Recognition of a DUF6924 domain by a minibinder

An isoleucine projects from a helix of the DUF6924 domain-containing protein from Nocardioides, offering a hydrophobic knob among polar neighbours. A 71-residue minibinder is modelled against this site.

Target: MDLDRIARHFSDGAMPLIRTDFSSDEGWQRLVGEVTKDSDGGDGEWYTPNLQPLSDRDFEGTTAETLATAWPRDSHGYVVLADSRSLQEAMAGGEVTVVFVDLCAEDEDAELGELYGNSFRCVAGEVASVEANLSIANVDFSEFAGSADHDGVLRGF

Starting binder: SKYKTVKLEGITAEEAKRIVSILKTPGSRILPIRTPKGINLYVRMPEDEMAERLEKDDSPIAKRMLAALRQ

Predicted structure:
Amino acid sequence: MDLDRIARHFSDGAMPLIRTDFSSDEGWQRLVGEVTKDSDGGDGEWYTPNLQPLSDRDFEGTTAETLATAWPRDSHGYVVLADSRSLQEAMAGGEVTVVFVDLCAEDEDAELGELYGNSFRCVAGEVASVEANLSIANVDFSEFAGSADHDGVLRGF
Amino acid sequence: SKYKTVKLEGITAEEAKRIVSILKTPGSRILPIRTPKGINLYVRMPEDEMAERLEKDDSPIAKRMLAALRQ
């Protein structure tokens, strides 16, 4: 797999939603539907997350840690992982979660608590907001990560 | 100072990032909404602080936002 080509494709465009579990095509399709589903903002605004699903078996079993080890450090982006838990949740029909991964932080950002390869789990309903805020540098990755509930899941910022 | 909410419609991510760099403070609230036509950006903060910060920036998007504040 050519991670440089993939990272380059997403570096100035949509954030990739990467499938890491290939046990259920139905689970994947449901997961993508939950994450890309329009949100009612309550003010007549349409929330459209800038995500592009990526279903490539070369990512099977990928974790935030293994991805961060392999991902090109000069890409300066973020990635969303749909893991086994994500797909199982989508099949169950309840709360659906995914994992955001920081592949943007620089070495000097570590003293501010921004760490390359850091991750947090996020409910599908918040993904559009998190994506938009990260893409314009309105909210730091660590601010979202630090706002997760005591079970490790971000449900609102 | 009186709080104002100013909306910029259909701007690029680069334009939104520029506004964030100018206006993000502990007292400001910034909401991006990504739509098919671009980003709709809402900024709420004290009017005088918004104007002062926007006046110091030369970018076209800062000038556009300052004009919107003064309507």

The knob is the target's Ile136. Ala16, Lys17 and Val20 in the binder's first helix rest against it, as does Pro32 in its second strand. That strand runs from the target's Asn138 to an acidic loop bearing Asp43, Glu45 and Tyr47.

All structures here are computed, and every effect on binding is judged from a model's assessment of the interface rather than measured. Each trial mutates the template, the best binder so far.

The first trial is I30D+I33V+R34Q+L41V. Ile30 lies against the target's Asn138 and hydrogen-bonds to it through the backbone, Ile33 touches Glu45 and Tyr47, and Leu41 grazes Ile136. Arg34 pairs backbones with the target's Thr48, rests on Asn50, hydrogen-bonds to Ser135 and forms a salt bridge with Glu131. The variant is a far poorer predicted binder, with no reliable pose. Losing the arginine's charge may contribute, but no mutation can be singled out.

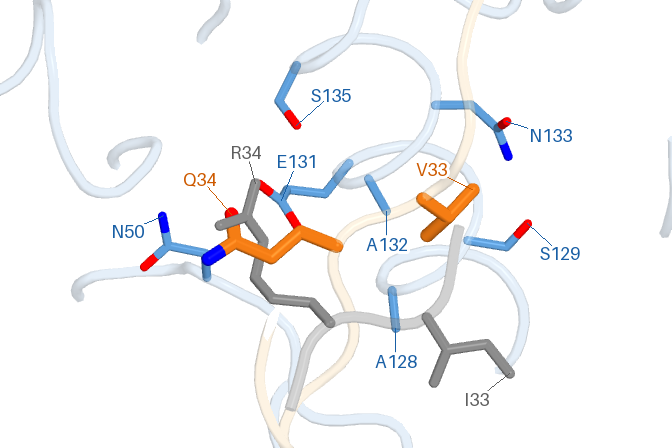
R34Q and I33V laid onto the template's pose near the target's Glu131 and Ser135, with old side chains gray, new ones orange and target residues blue. Throughout, dashed lines are the polar contacts of just the one model drawn; some don't hold up in repeat predictions, and the text doesn't count them.

I30H+R34Y puts rings in place of the binder's contacts with Asn138 and Glu131. It scores far below the template and cannot be placed with confidence. Tyrosine cannot reproduce the salt bridge, though the histidine may share the blame.

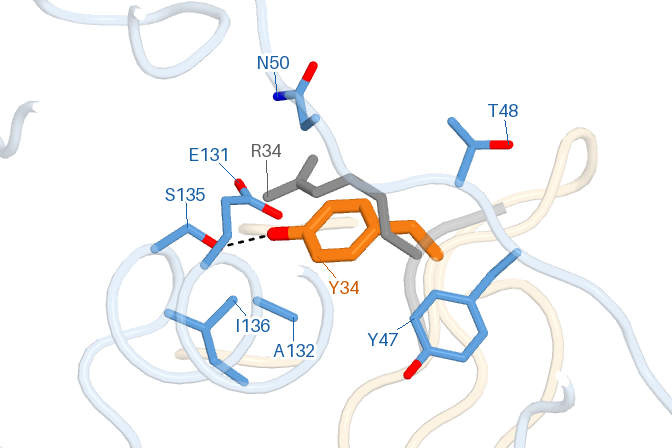
R34Y near the target's Asn50, Glu131 and Ser135.

In A13M+L31E+I33L+V43I, Ala13 only brushes the target's Ile136 and Leu31 its Tyr47, Ile33 lies on Glu45 and Tyr47, and the binder's Val43 has no lasting contact. Predicted binding is about unchanged, and the template stays. Met13 reaches Ser135 and Ile136, Leu33 keeps Tyr47, and Glu31 and Ile43 hold no steady partner. The binder's Pro36 also meets Trp46, but the added packing brings no net gain.

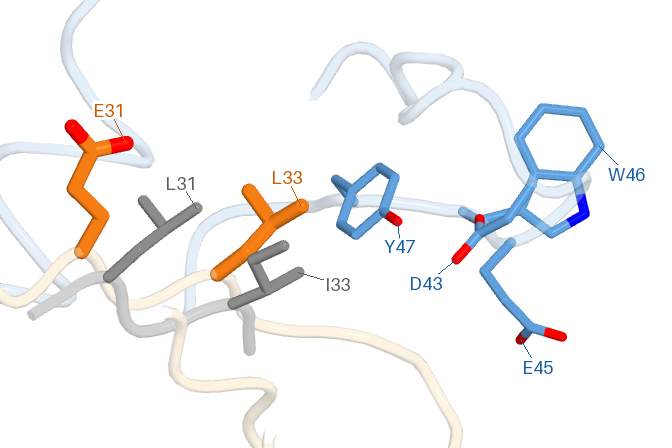
I33L and L31E beside the target's Glu45, Trp46 and Tyr47.

A13V+I30M+T35E+N40H again alters the residues beside Ile136 and Asn138, along with Thr35, which skims the target's loop, and Asn40, which hydrogen-bonds to Glu45. It scores level with the template and is set aside. Val13 makes only glancing contact, Met30 retains the backbone bond, Glu35 sits near the like-charged Glu45, and His40 has no stable partner. The binder's Lys7 also loses its salt bridge to Glu45, and Arg34 its backbone bond to Thr48, suggesting that these links are dispensable here.

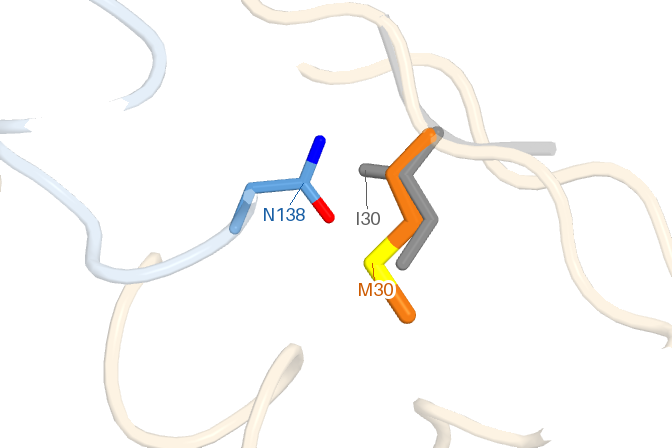
I30M next to the target's Asn138.

P32E replaces the proline nestled against the target's Ala132, Asn133 and Ile136. In silico it underperforms by a wide margin, leaving no credible pose. A compact nonpolar ring probably suits this patch, whereas a carboxylate would have to shed water without a compensating charge.

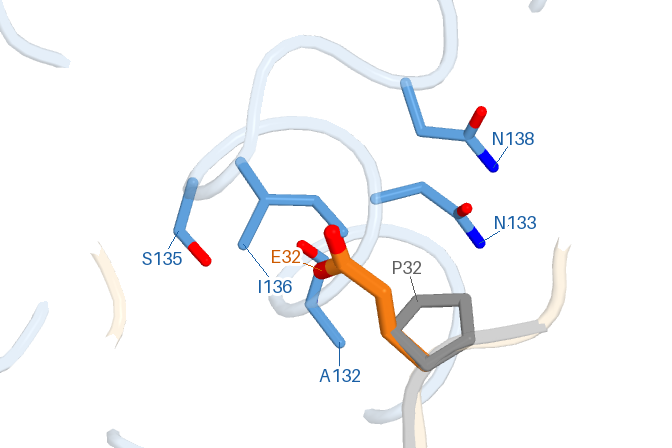
P32E laid onto the template's pose beside the target's Ala132, Asn133 and Ile136.

A13E changes the helix residue that just reaches the target's Ile136. The result is a better predicted binder and becomes the template. Glu13 lies near the target's like-charged Glu131, and the binder's Arg34 loses its hydrogen bond to Ser135, so the contacts do not explain the gain.

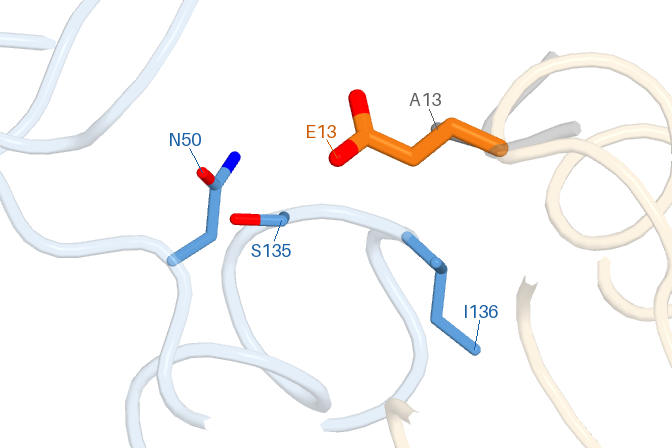
A13E near the target's Asn50, Ser135 and Ile136.

L31Q exchanges a second-strand leucine that makes glancing contact with the target's Tyr47. It scores above the template and is carried forward. Gln31 hydrogen-bonds to Tyr47, although the backbone bond between the binder's Arg34 and Thr48 lapses. The amide plausibly makes better use of this position than a loosely placed hydrocarbon.

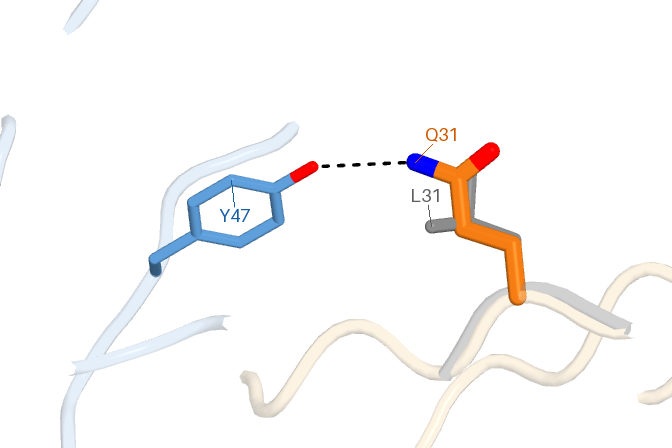
L31Q beside the target's Tyr47.

I30P tests the residue that meets the target's Asn138 with both backbone and side chain. It is a poorer predicted binder. Pro30 keeps both interactions, the binder's Arg29 gains a salt bridge with Glu143, and Arg34 regains Thr48. These contacts do not account for the decline, though proline may strain the strand.

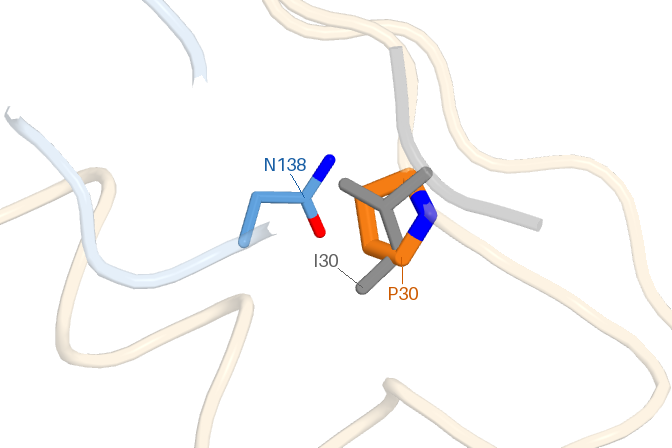
I30P against the target's Asn138.

I30F gives the same isoleucine, still lying against the target's Asn138, an aromatic replacement. This underperforms in silico. Phe30 preserves the packing and the backbone bond, so the cause is unclear. Isoleucine's branched shape may simply fit the strand better.

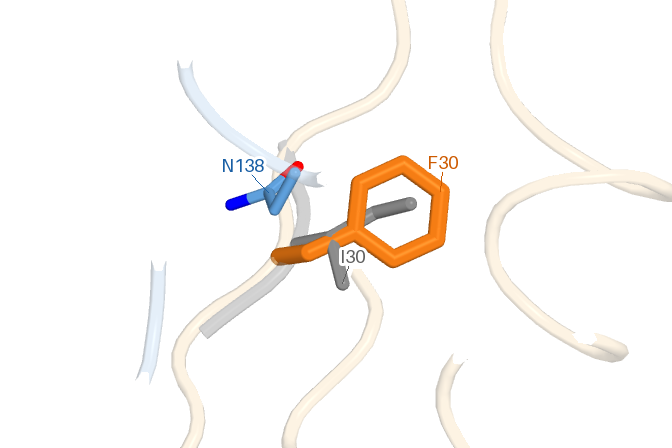
I30F against the target's Asn138.

I33L+T35G+N40K+Y42E remodels the face toward the target's acidic loop, where Ile33 rests on Tyr47, Thr35 grazes Trp46, and Asn40 and Tyr42 hydrogen-bond to Glu45. The combination outperforms the template in silico and replaces it. Lys40 forms a salt bridge with Asp43 and both lies along and hydrogen-bonds to Tyr47. Leu33 stays on Tyr47, Gly35 skims the loop and Glu42 has no steady contact. The binder's Arg34 recovers Thr48 and Ser135, while Lys7 leaves Glu45 and Glu9 nears the like-charged Asp43. A shift of grip from Glu45 toward Tyr47 may help, but the credit belongs to the set.

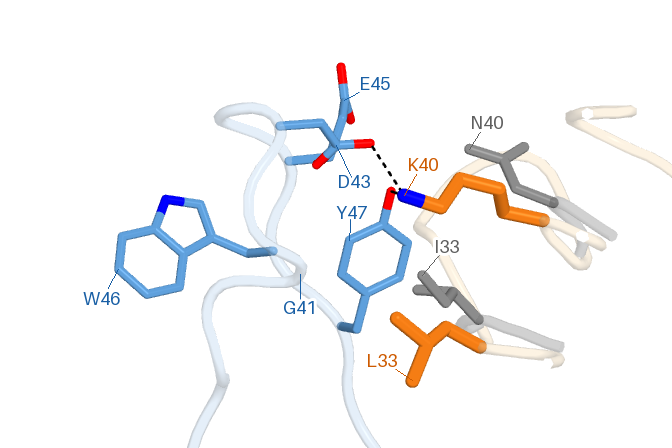
N40K and I33L by the target's Asp43, Glu45 and Tyr47.

E13L removes the binder's acid from the vicinity of the target's Glu131. Predicted binding is much poorer. Leu13 settles against Ser135, and trading an apparent repulsion for packing does not explain such a loss. With the earlier A13E result, it suggests a preference for glutamate that is not evident from the contacts.

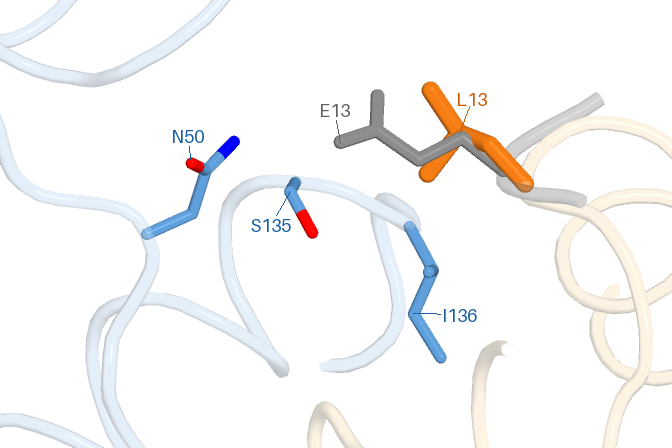
E13L near the target's Asn50, Ser135 and Ile136.

R34D reverses the charge of the residue engaging the target's Thr48, Asn50, Glu131 and Ser135. The variant scores far below the template, and no dependable pose emerges. Aspartate is probably too short for these side-chain contacts and would repel Glu131. This isolates a position also changed in the first two trials.

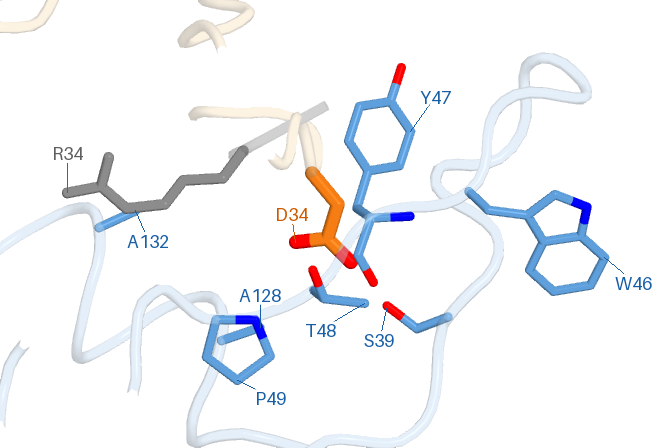
R34D laid onto the template's pose near the target's Tyr47, Thr48 and Ala132.

A16E+K24R+I30A+L41Y alters Ala16, which sits on the target's Ile136, Leu41, which grazes it, and Lys24 and Ile30, both hydrogen-bonded to Asn138. It is a much poorer predicted binder, without a trustworthy placement. Charge or bulk beside Ile136 could be responsible, as could lost packing at Asn138.

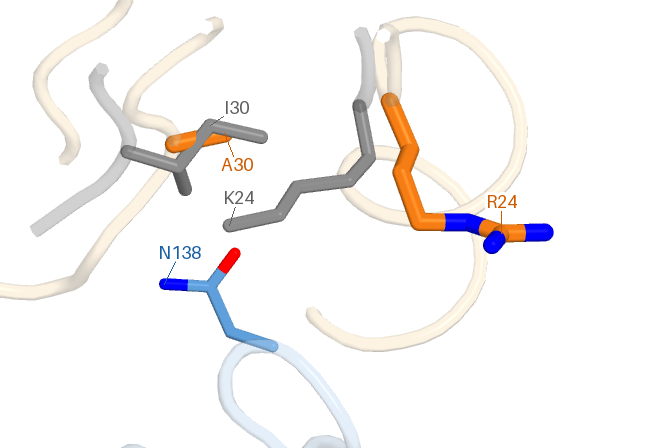
K24R and I30A laid onto the template's pose around the target's Asn138.

T5I changes a first-strand threonine with no persistent target contact. Predicted binding is essentially the same, and the threonine is kept. Ile5 also stays clear of the target, which likely explains the indifference.

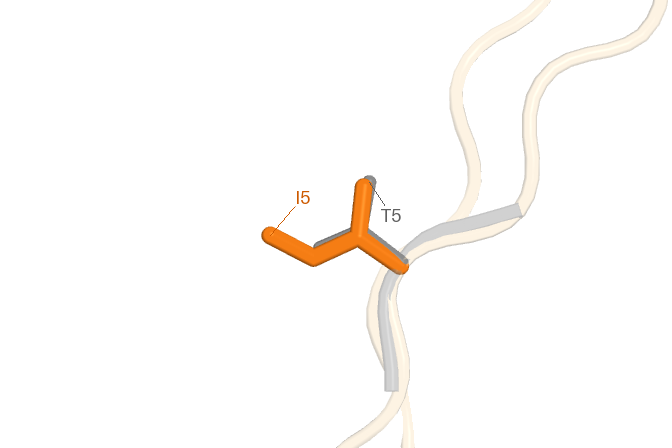
T5I, with no target residue close enough to be drawn.

E13A+V20K+S28G+K40P involves Glu13 near the target's Glu131, Val20 on Ile136 and Asn138, Ser28 in a loop without steady contact, and Lys40 on Asp43 and Tyr47. The variant falls far below the template in silico and has no convincing pose. Lysine may disturb the packing on Ile136 and proline the third strand, but their effects cannot be separated from the others.

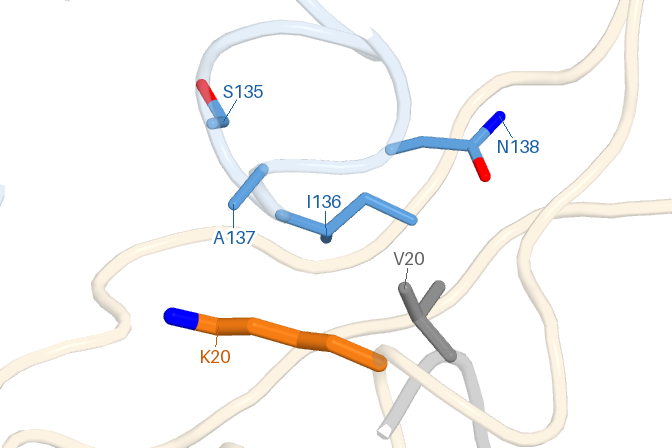
V20K near the target's Ile136 and Asn138.

K40V+L41I replaces the lysine bonded to the target's Asp43 and Tyr47 and the leucine at the fringe of Ile136. The pair outperforms in silico and becomes the template. Val40 rests on Tyr47, and Ile41 still only brushes Ile136. The binder's Lys7 takes over the salt bridge to Asp43, Arg29 hydrogen-bonds to the backbone of Phe157, and Leu33 reaches Ala128. Both new residues are beta-branched and may steady the strand, though neither is tested alone.

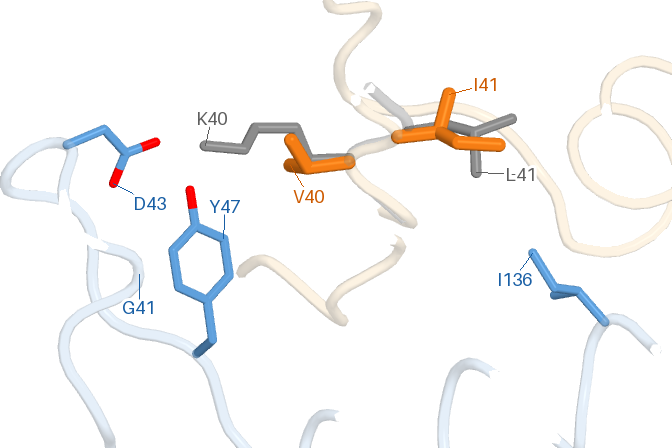
K40V and L41I with the target's Asp43, Tyr47 and Ile136.

This template is the best design overall. It carries A13E+L31Q+I33L+T35G+N40V+L41I+Y42E and is a far better predicted binder than the start, with a confidently modelled interface.

Final binder: SKYKTVKLEGITEEEAKRIVSILKTPGSRIQPLRGPKGIVIEVRMPEDEMAERLEKDDSPIAKRMLAALRQ

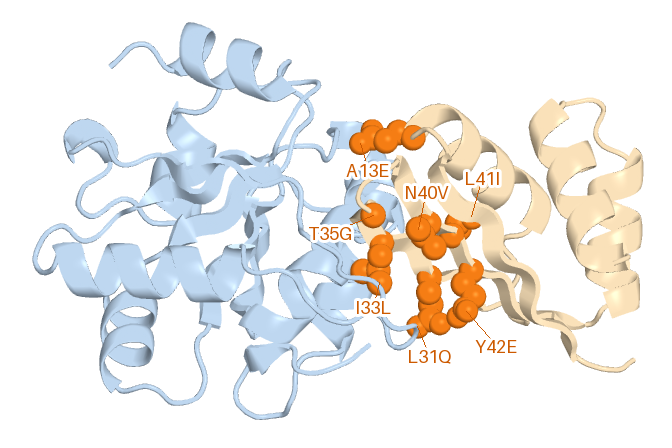
The final complex, with the target pale blue, the binder pale orange and side chains that differ from the start as orange spheres.

The predictions favor a compact, largely nonpolar cover for the target's Ile136, supplied by the binder's Ala16, Val20, Pro32 and the stem of Lys17. At the target's Asn138 they favor hydrogen bonds from Lys24 and the backbone of residue 30, where isoleucine does better than proline or phenylalanine. The target's Glu131 and Ser135 are well served by the long, positive Arg34.

Around the target's Tyr47, the favored binder has a hydrogen-bonding glutamine at 31 and aliphatic side chains at 33 and 40, with Lys7 answering Asp43, while contacts to Glu45 appear expendable. Glutamate is preferred at binder position 13, for reasons the contacts leave open. The clearest changes to avoid, by these predictions, are an acid at 32 or 34 and leucine at 13.